Interviewer: The target is a type II toxin-antitoxin system HicA family toxin, with this sequence: MPKWKPCKRRVFIKKLVQLDFNVPEPGGRHFYMRHGTKVLTIPTNDEYSVPLLKMMIKELEKLIGRTITLEEWDKL
The starting binder is an antibody Fv, heavy chain (H:) and light chain (L:): VH: EVQLVESGGALVQPGRSLRLSCAASGFTFSSRVMHWVRQAPGKGLEWVSGISSDGSKTGYADSVKGRFTISRDNAKNSLYLQVNSLRAEDTALYYCVKDLAFYGFGPNFTAYLDYWGQGTLVTVSS VL: DIVMTQFPLSLPVTPGEPASISCRSSQSLQDRNGNLYLDWYLQKPGQSPQLLIYLGSIRASGVPDRFSGSGSGTDFTLKISRVEAEDVGVYYCMQNLQLSTFGQGTRLEIK

Computed backbone of the complex, before any changes:
């Protein structure tokens, strides 16, 4: 049975690019990734614990207006 | 399914102008940052120019600034490069390139060159 | 003006063995958030270039996991864990911090 597991920052970024977020750009005051006119703030941790990842997934879902299942996330 | 088809390359004399075109399909063209990259025969790659998804922001390599103008027509799914005052060193295969980025990009014109067309050849010779 | 230097310029390899290509920038490509603004491209013979690696280490879609990128500051490496015949071509690094400039390329070929 798949479970939520810790996620490397680089893997998280790659999955967001697959969800039509822009690749991060240099020169920003804060670390963001953009989706249209909205932004998601990206923590600078090298790896995201399961609790942090779940909080970030919740913010991501609010931003894109839909749920992301564990199966979808794992396949990204 | 992404397709980028360049055209407009020709053999021309120095000082002449050309208009390069790129027909795009298989993706939402109006939402993507686009670029031109060139490759002189037998040489390496050189980024030439980029344009934001709505066309409001453009960037150019120093070697072409003031001579080349990038533009797009989102209703026609087309990218353009007006190449003026051509010089021998502009001889190259010119690629139309789709970026990974959807919405505008930062002040430094970061390019993530996702998908490349086949190129159109510009030869500048006296 | 960020200068990108690659070496070696030519890399003959035996199929099944590892390969390593180095890229050096004239200034750091790392921002304050730890992102590395260095990409890798492959141009196979007679083909258009294709994106392999972006942000120093993220494989583009469809790129096999035998390709990996690493580095920090000004020094970057592309590794191929086991070279296959289809990996033949010219590899370019490109900096993405200040406009975009390519290295001169590394030709990988089967010996």
């Amino acid at each position: 049975m798949p479970k939520w597991k810790p996620c490397k920052r680089r893997v998280f970024i790659k999955k967001l690019v697959q969800l039509d977020f822009n690749v991060p750009e240099p020169g920003g005051r804060h670390f963001y990734m953009r989706h249209g006119t909205k932004v998601l703030t990206i923590p600078t941790n090298d790896e995201y614990s399961v609790p942090l990842l779940k909080m970030m997934i919740k913010e991501l879902e609010k931003l894109i207006g839909r749920t992301i299942t564990l199966e979808e996330w794992d396949k990204l | 399914e992404v397709q980028l088809v360049e055209s407009g390359g020709a053999l021309v004399q120095p000082g002449r102008s050309l208009r390069l075109s790129c027909a795009a399909s298989g993706f939402t063209f109006s939402s993507r940052v686009m670029h031109w990259v060139r490759q002189a025969p037998g040489k390496g790659l050189e980024w030439v120019s980029g344009i934001s998804s709505d066309g409001s922001k453009t960037g150019y390599a120093d070697s072409v600034k003031g001579r080349f103008t990038i533009s797009r027509d989102n209703a026609k799914n087309s990218l353009y490069l007006q190449v003026n005052s051509l010089r021998a060193e502009d001889t190259a295969l010119y690629y139309c390139v789709k970026d990974l980025a959807f919405y505008g990009f930062g002040p430094n014109f970061t390019a993530y060159l996702d998908y490349w067309g086949q190129g159109t050849l510009v030869t500048v010779s006296s | 003006d960020i200068v990108m230097t690659q070496f070696p310029l030519s890399l003959p390899v035996t199929p099944g063995e590892p390969a390593s290509i180095s890229c050096r920038s004239s200034q750091s490509l790392q921002d304050r958030n730890g992102n590395l603004y260095l990409d890798w491209y492959l141009q196979k013979p007679g083909q258009s270039p294709q994106l392999l690696i972006y942000l120093g280490s993220i494989r583009a879609s469809g790129v096999p996991d035998r390709f990996s990128g690493s580095g920090s500051g000004t020094d970057f490496t592309l590794k191929i864990s086991r070279v296959e015949a289809e990996d033949v071509g010219v590899y370019y690094c490109m900096q993405n911090l200040q406009l975009s400039t390519f290295g001169q390329g590394t030709r990988l070929e089967i010996k």
Every structure and every outcome we discuss is computed from modelled interfaces, and nothing here is measured at the bench.

Interviewer: Numbering simply runs in sequence along each chain. The first candidate carries H:Tyr112 to Arg, in CDR-H3. What does the tyrosine do, and tell me whether the substitution affects how the binder binds the target.

Designer: H:Tyr112 rests against the target's Val23, and its side chain hydrogen-bonds to the backbone of the target's Pro24. As for the swap, it does seem to matter: predicted binding weakens, and the starting design remains the best design so far. The model finds no settled placement for the arginine, so no new contacts can be read. A likely reason is that a charged, flexible chain is a poor substitute for an aromatic ring beside a valine.

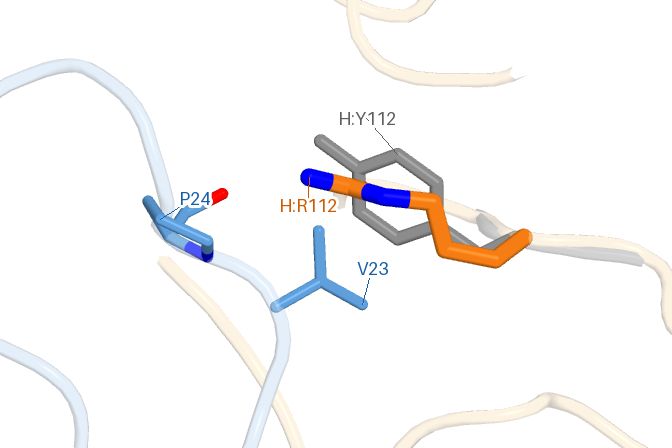
Close-up of H:Tyr112 to Arg near the target's Val23 and Pro24, with the old side chain in gray, the new one in orange and the target's residues in blue. Here and below, any dashes link polar atoms that lie close in one sampled model; the text follows the consensus of the predictions, so the two can differ.

Interviewer: Next, two substitutions together: H:Phe102 to Lys in CDR-H3 and L:Gln98 to Arg in CDR-L3. Do they improve binding, or are they a liability?

Designer: H:Phe102 lies against the target's Asp20, and its backbone hydrogen-bonds to the target's Asn22. L:Gln98 has no steady contact with the target. The answer is neither; the pair is predicted to be neutral, and the best design so far stands. H:Lys102 keeps both of the phenylalanine's contacts and adds a salt bridge to Asp20, while L:Arg98 still touches nothing steadily. Perhaps the new charge pairing only makes up for the lost aromatic ring, but with two changes at once that is a guess.

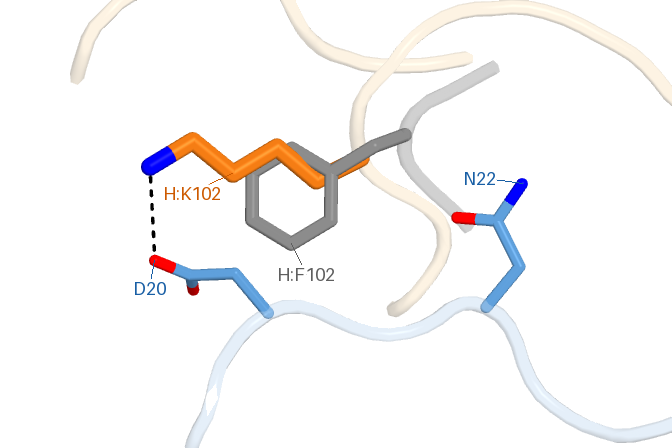
Close-up of H:Phe102 to Lys with the target's Asp20 and Asn22.

Interviewer: Now L:Tyr54 to His, at a framework position just before CDR-L2. What is the tyrosine touching, and how would you label the variant: gain, loss, or neutral with respect to binding?

Designer: L:Tyr54 sits against the target's Val23, the same residue that H:Tyr112 meets from the heavy chain. The label is a predicted loss, and the candidate is dropped. The histidine has no reliable modelled position. Its ring is smaller and more polar than tyrosine's, which probably suits an apolar valine less well.

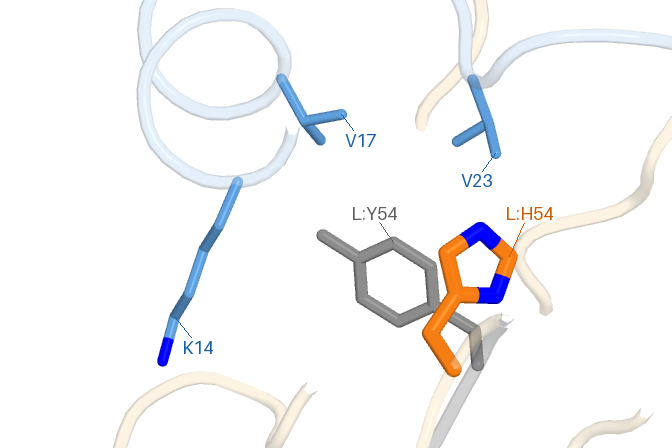
Close-up of L:Tyr54 to His, laid onto the earlier design's pose, with the target's Lys14, Val17 and Val23.

Interviewer: The next candidate pairs L:Tyr37 to Gln, in CDR-L1, with L:Tyr54 to Arg. Hypothetically, would that make this binder worse at binding the target or better?

Designer: L:Tyr37 covers the target's Glu25 and Pro26, and its side chain hydrogen-bonds to the backbone of Glu25. L:Tyr54 is again the residue against Val23. Worse, by the prediction, so the best design so far is unchanged. Neither new side chain is placed with confidence. Two aromatic rings leave at once, which plausibly costs contact area, but this candidate cannot say which loss matters more.

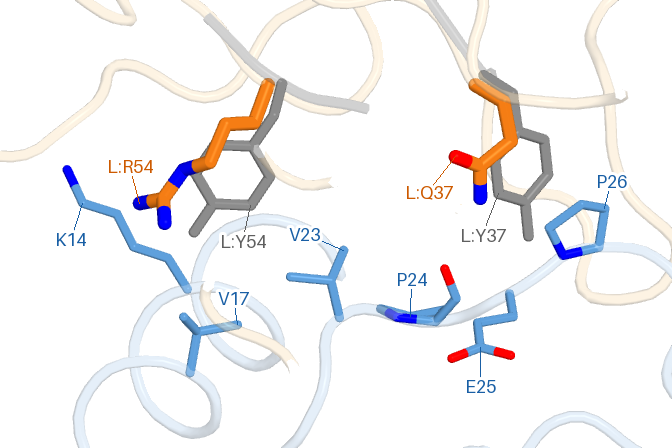
Close-up of L:Tyr37 to Gln and L:Tyr54 to Arg, laid onto the earlier design's pose, with target residues including Val23, Glu25 and Pro26.

Interviewer: Another pair: H:Phe102 to Tyr and L:Tyr54 to Asp. Real talk, is this bad news for binding?

Designer: The old contacts are familiar: H:Phe102 against Asp20 with its backbone bonded to Asn22, and L:Tyr54 against Val23. Yes, predicted binding suffers, and the candidate is set aside. Neither replacement has a dependable placement. An acidic side chain next to Val23 is a plausible culprit, though the heavy-chain change could share the blame.

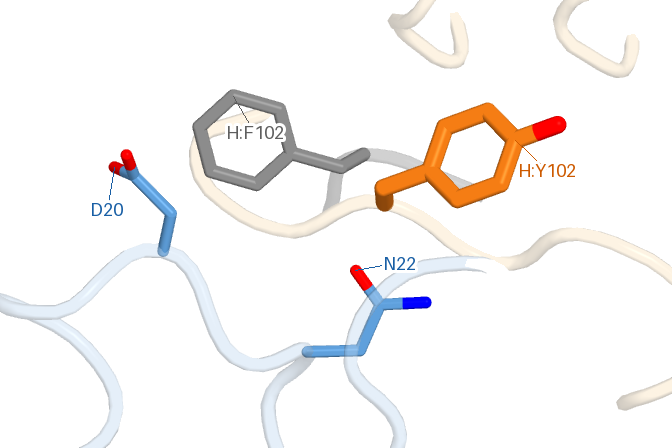
Close-up of H:Phe102 to Tyr, laid onto the earlier design's pose, with the target's Asp20 and Asn22.

Interviewer: Briefly: L:Asn33 to Ser, in CDR-L1, and binding?

Designer: L:Asn33 rests against the target's Phe31. No effect is predicted, so the starting design stays in place. L:Ser33 makes the same contact with Phe31. Both residues are small to medium and polar, so the similar result is unsurprising.

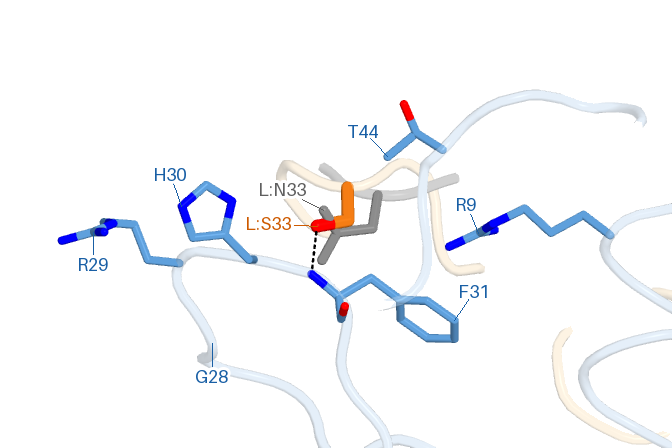
Close-up of L:Asn33 to Ser with target residues including Arg9, His30 and Phe31.

Interviewer: Then L:Ala60 to Gln, in CDR-L2. What is the alanine near, and tell me whether the substitution affects how the binder binds the target.

Designer: L:Ala60 lies at the edge of the interface, with only a marginal contact to the target's Lys14. The change does seem to matter, and a lot: predicted binding improves by a large margin, and this candidate becomes the best design so far. Yet L:Gln60 has the same marginal contact with Lys14. Elsewhere, L:Asn33 now also meets the target's His30, while L:Leu55 loses its contact with Val23. These contacts don't explain so large a gain.

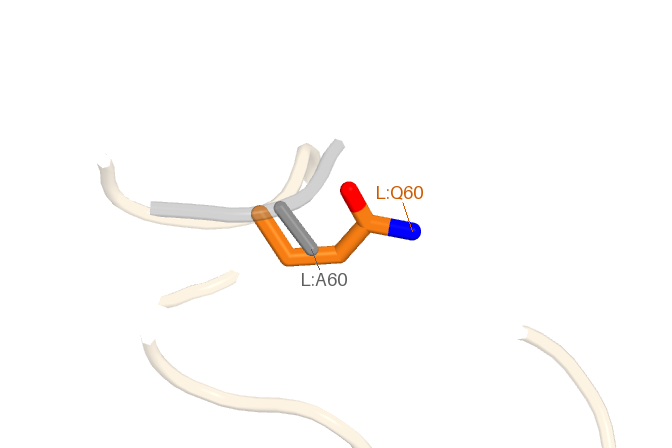
Close-up of L:Ala60 to Gln, with no target residue close enough to be drawn.

Interviewer: Building on that, L:Asp31 to Asn and L:Asn33 to Asp go in together, both in CDR-L1. Does the pair improve binding, or is it a liability?

Designer: L:Asp31 only grazes the target's Glu25, Pro26 and Gly27. L:Asn33 is busier in the new best design: its backbone bonds to the target's Arg9, its side chain bonds to the backbone of Gly28, and it touches His30, Phe31 and Thr44. The pair is a liability, with a large predicted loss, so it is not carried forward. L:Asn31 gains contact with Pro26 and a side-chain hydrogen bond to the backbone of Gly27. L:Asp33 now bonds to Gly27 instead, keeps Phe31, and gives up Arg9, His30 and Thr44. The loop seems to have shifted, perhaps at a cost, but the two changes can't be separated.

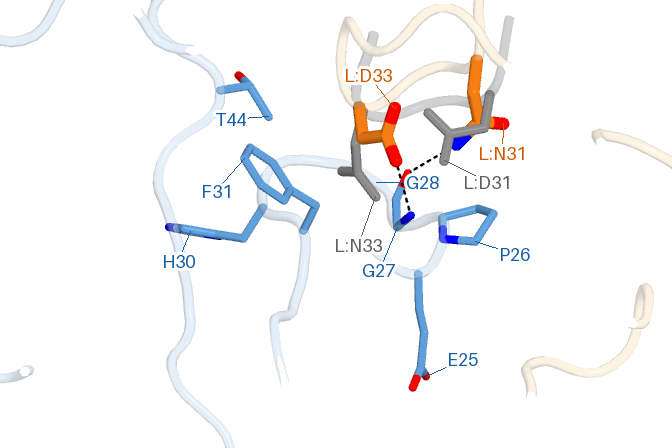
Close-up of L:Asp31 to Asn and L:Asn33 to Asp with target residues including Gly27, Gly28, His30 and Phe31.

Interviewer: The same position again, by itself: L:Asn33 to Thr. The asparagine still has the contacts you just listed. Label the variant as gain, loss, or neutral with respect to binding.

Designer: A predicted gain, of plain size, and it becomes the best design so far. L:Thr33 keeps the backbone bond to Arg9 and the contacts with His30 and Phe31, but gives up the side-chain bond to Gly28 and the touch on Thr44. Nearby, L:Leu55 now reaches the target's Ile13, while L:Arg32 sits close to the target's Arg29, a pairing of like charges. Threonine's methyl group may suit the two aromatic residues, and serine, which lacks it, is merely level in the starting design.

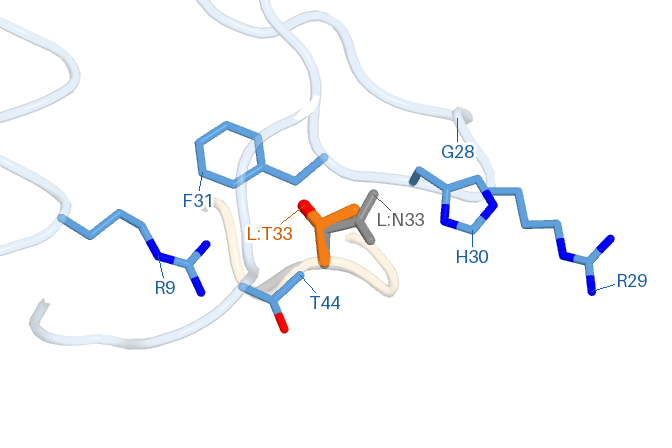
Close-up of L:Asn33 to Thr with target residues including Arg9, Gly28, His30 and Phe31.

Interviewer: Now H:Phe102 to Leu with L:Leu97 to Tyr, the second in CDR-L3. Hypothetically, would this make the binder worse at binding the target or better?

Designer: H:Phe102 still has its Asp20 and Asn22 contacts, and L:Leu97 sits against the target's Pro26. Neither better nor worse, according to the prediction, so the best design so far holds. Both newcomers reproduce the contacts of the residues they replace, and L:Tyr37 additionally reaches the target's Pro24. Each swap keeps a largely apolar side chain in place, which may be why little changes.

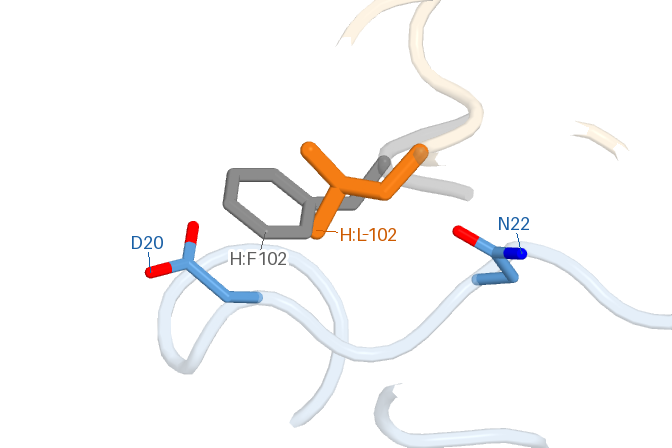
Close-up of H:Phe102 to Leu with the target's Asp20 and Asn22.

Interviewer: L:Tyr37 to Gln returns, this time alone. Real talk, is it bad news for binding?

Designer: The tyrosine still covers Glu25 and Pro26 and bonds to the Glu25 backbone through its side chain. Yes, predicted binding suffers badly, and the candidate is rejected. The glutamine has no trustworthy modelled position. Glutamine can form hydrogen bonds too, so the missing aromatic ring is the likelier problem.

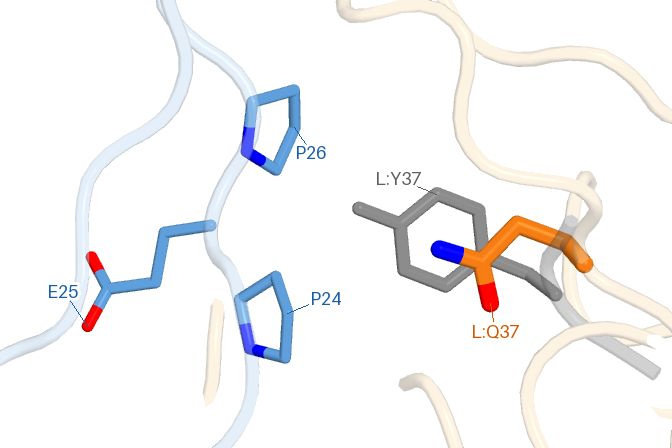
Close-up of L:Tyr37 to Gln with the target's Pro24, Glu25 and Pro26.

Interviewer: Briefly: L:Thr33 to Asn together with L:Tyr37 to Phe, and binding?

Designer: L:Thr33 holds Arg9 through its backbone and touches His30 and Phe31; L:Tyr37 has the role just described. The pair is predicted to impair binding, so the threonine and tyrosine both stay. L:Asn33 keeps those contacts and adds side-chain bonds to the backbones of Gly28 and Phe31. L:Phe37 still covers Glu25 and Pro26 and reaches Pro24, but it has no hydroxyl, so the bond to Glu25 is gone. That lost bond may contribute, as may the loss of threonine; the pair doesn't separate them.

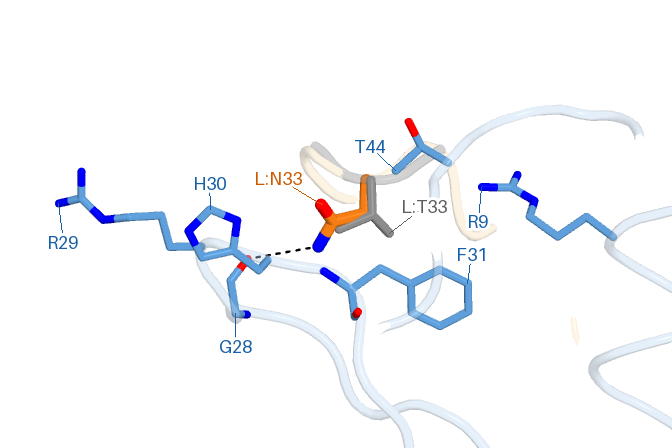
Close-up of L:Thr33 to Asn with target residues including Arg9, Gly28, His30 and Phe31.

Interviewer: Back to CDR-H3, with H:Thr110 to Ile. What does the threonine touch, and tell me whether the substitution affects how the binder binds the target.

Designer: H:Thr110 rests against the target's Pro26. The swap doesn't appear to matter: predicted binding is about the same, and the best design so far is kept. H:Ile110 stays on Pro26 and also touches Glu25. The extra apolar bulk probably gains little beside a charged residue.

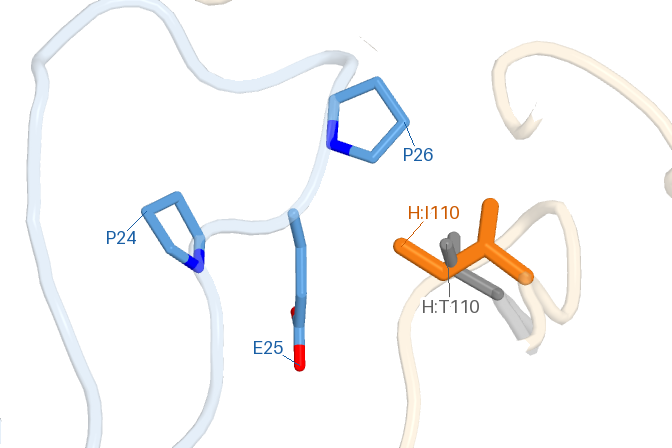
Close-up of H:Thr110 to Ile with the target's Pro24, Glu25 and Pro26.

Interviewer: Two more in CDR-H3, made together: H:Ala101 to Asn and H:Phe105 to Tyr. Do they improve binding, or are they a liability?

Designer: H:Ala101 has only a faint contact with the target's Asn22, and H:Phe105 sits against the target's Arg34. The pair is predicted to improve binding, by a plain margin, and it becomes the best design so far. H:Asn101 now touches Asn22 and Val23, and its side chain hydrogen-bonds to the backbone of Val23. H:Tyr105 has only slight contact with Arg34 and Gly36. The new polar bond from H:Asn101 is a plausible source of the gain, but the pair was never split.

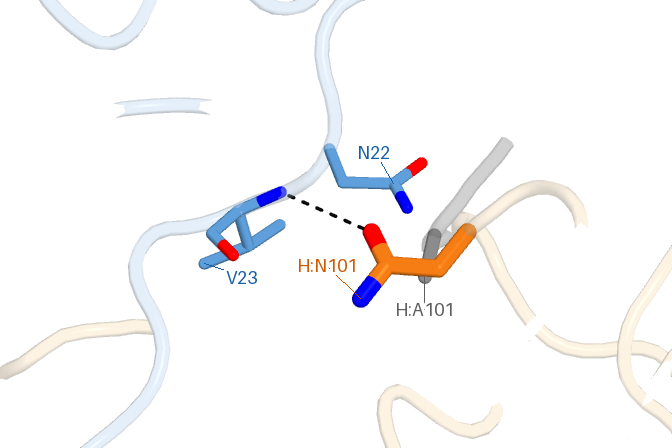
Close-up of H:Ala101 to Asn with the target's Asn22 and Val23.

Interviewer: H:Phe102 to Lys again, now without a light-chain partner. The phenylalanine has its usual Asp20 and Asn22 contacts. Label it: gain, loss, or neutral with respect to binding?

Designer: A predicted loss, so the phenylalanine stays. The contacts look good on paper: H:Lys102 lies against Asp20, forms a salt bridge with it, and keeps the backbone bond to Asn22. The likely lesson is that the salt bridge doesn't repay the loss of the aromatic ring. The earlier pairing with L:Gln98 to Arg came out level, but in a different background, so some doubt remains.

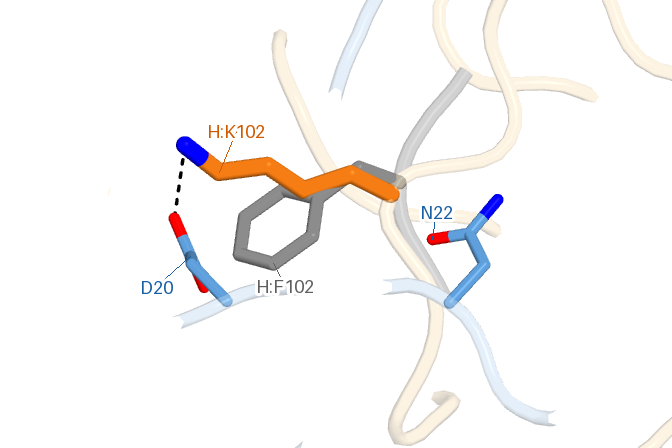
Close-up of H:Phe102 to Lys, made alone, with the target's Asp20 and Asn22.

Interviewer: And H:Ser31 to Asn, in CDR-H1? Hypothetically, would it make this binder worse at binding the target or better?

Designer: H:Ser31 has no steady contact with the target. Neither better nor worse is the prediction, and the best design so far is unchanged. H:Asn31 makes no steady contact either, so a flat result is what one would expect.

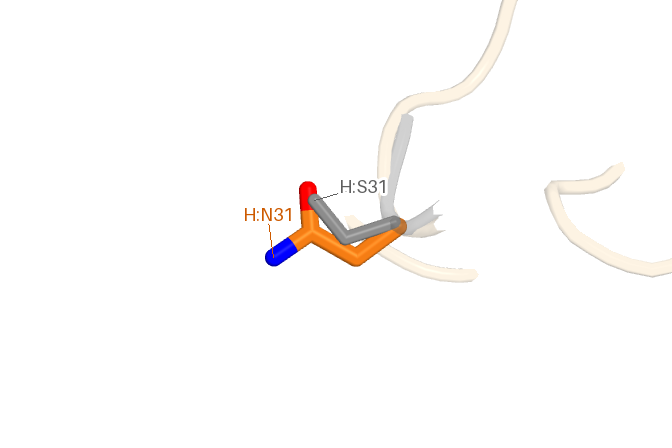
Close-up of H:Ser31 to Asn, with no target residue close enough to be drawn.

Interviewer: So which design ends up on top?

Designer: The one carrying L:Ala60 to Gln, L:Asn33 to Thr, H:Ala101 to Asn and H:Phe105 to Tyr. Its predicted binding is far better than the starting design's, and its modelled interface is confident. Its full sequence is: VH: EVQLVESGGALVQPGRSLRLSCAASGFTFSSRVMHWVRQAPGKGLEWVSGISSDGSKTGYADSVKGRFTISRDNAKNSLYLQVNSLRAEDTALYYCVKDLNFYGYGPNFTAYLDYWGQGTLVTVSS VL: DIVMTQFPLSLPVTPGEPASISCRSSQSLQDRTGNLYLDWYLQKPGQSPQLLIYLGSIRQSGVPDRFSGSGSGTDFTLKISRVEAEDVGVYYCMQNLQLSTFGQGTRLEIK

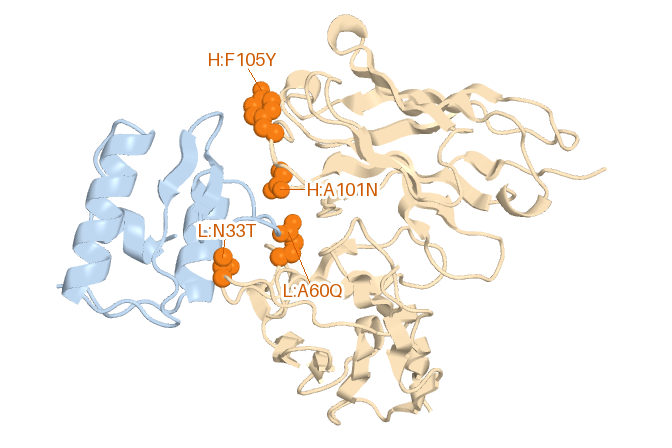
The whole final complex, with the target in pale blue, the binder in pale orange and the side chains that differ from the start as orange spheres.

Interviewer: What, then, does this target want from a binder?

Designer: The predictions favor aromatic side chains around the target's loop from Val23 to Pro26. L:Tyr37 is the clearest case: glutamine alone there costs a great deal, and phenylalanine, tested only alongside another change, doesn't rescue it. So keep both the ring and the hydroxyl. Against Val23, keep H:Tyr112 and L:Tyr54. Arginine fails at the first and histidine at the second, while arginine and aspartate at L:54 appear only in losing pairs.

At L:33, facing His30 and Phe31, the predictions favor a small side chain with both a methyl and a hydroxyl: threonine. Serine is level with asparagine in the starting design, and aspartate is best avoided, although it was tested only with a neighboring change.

At H:102, beside Asp20, the obvious lysine is a trap when made alone, despite its salt bridge. Phenylalanine remains the safe choice, and leucine may be tolerated, judging from one pair. At H:101, a polar side chain able to bond to the Val23 backbone looks useful, with credit shared with H:Tyr105.

L:Gln60 is worth keeping even though its contacts don't explain its benefit. By contrast, H:110 and H:31 look tolerant, so changes there are unlikely to gain much. The broader lesson is that an added hydrogen bond or salt bridge doesn't guarantee better predicted binding, especially when an aromatic contact is given up for it.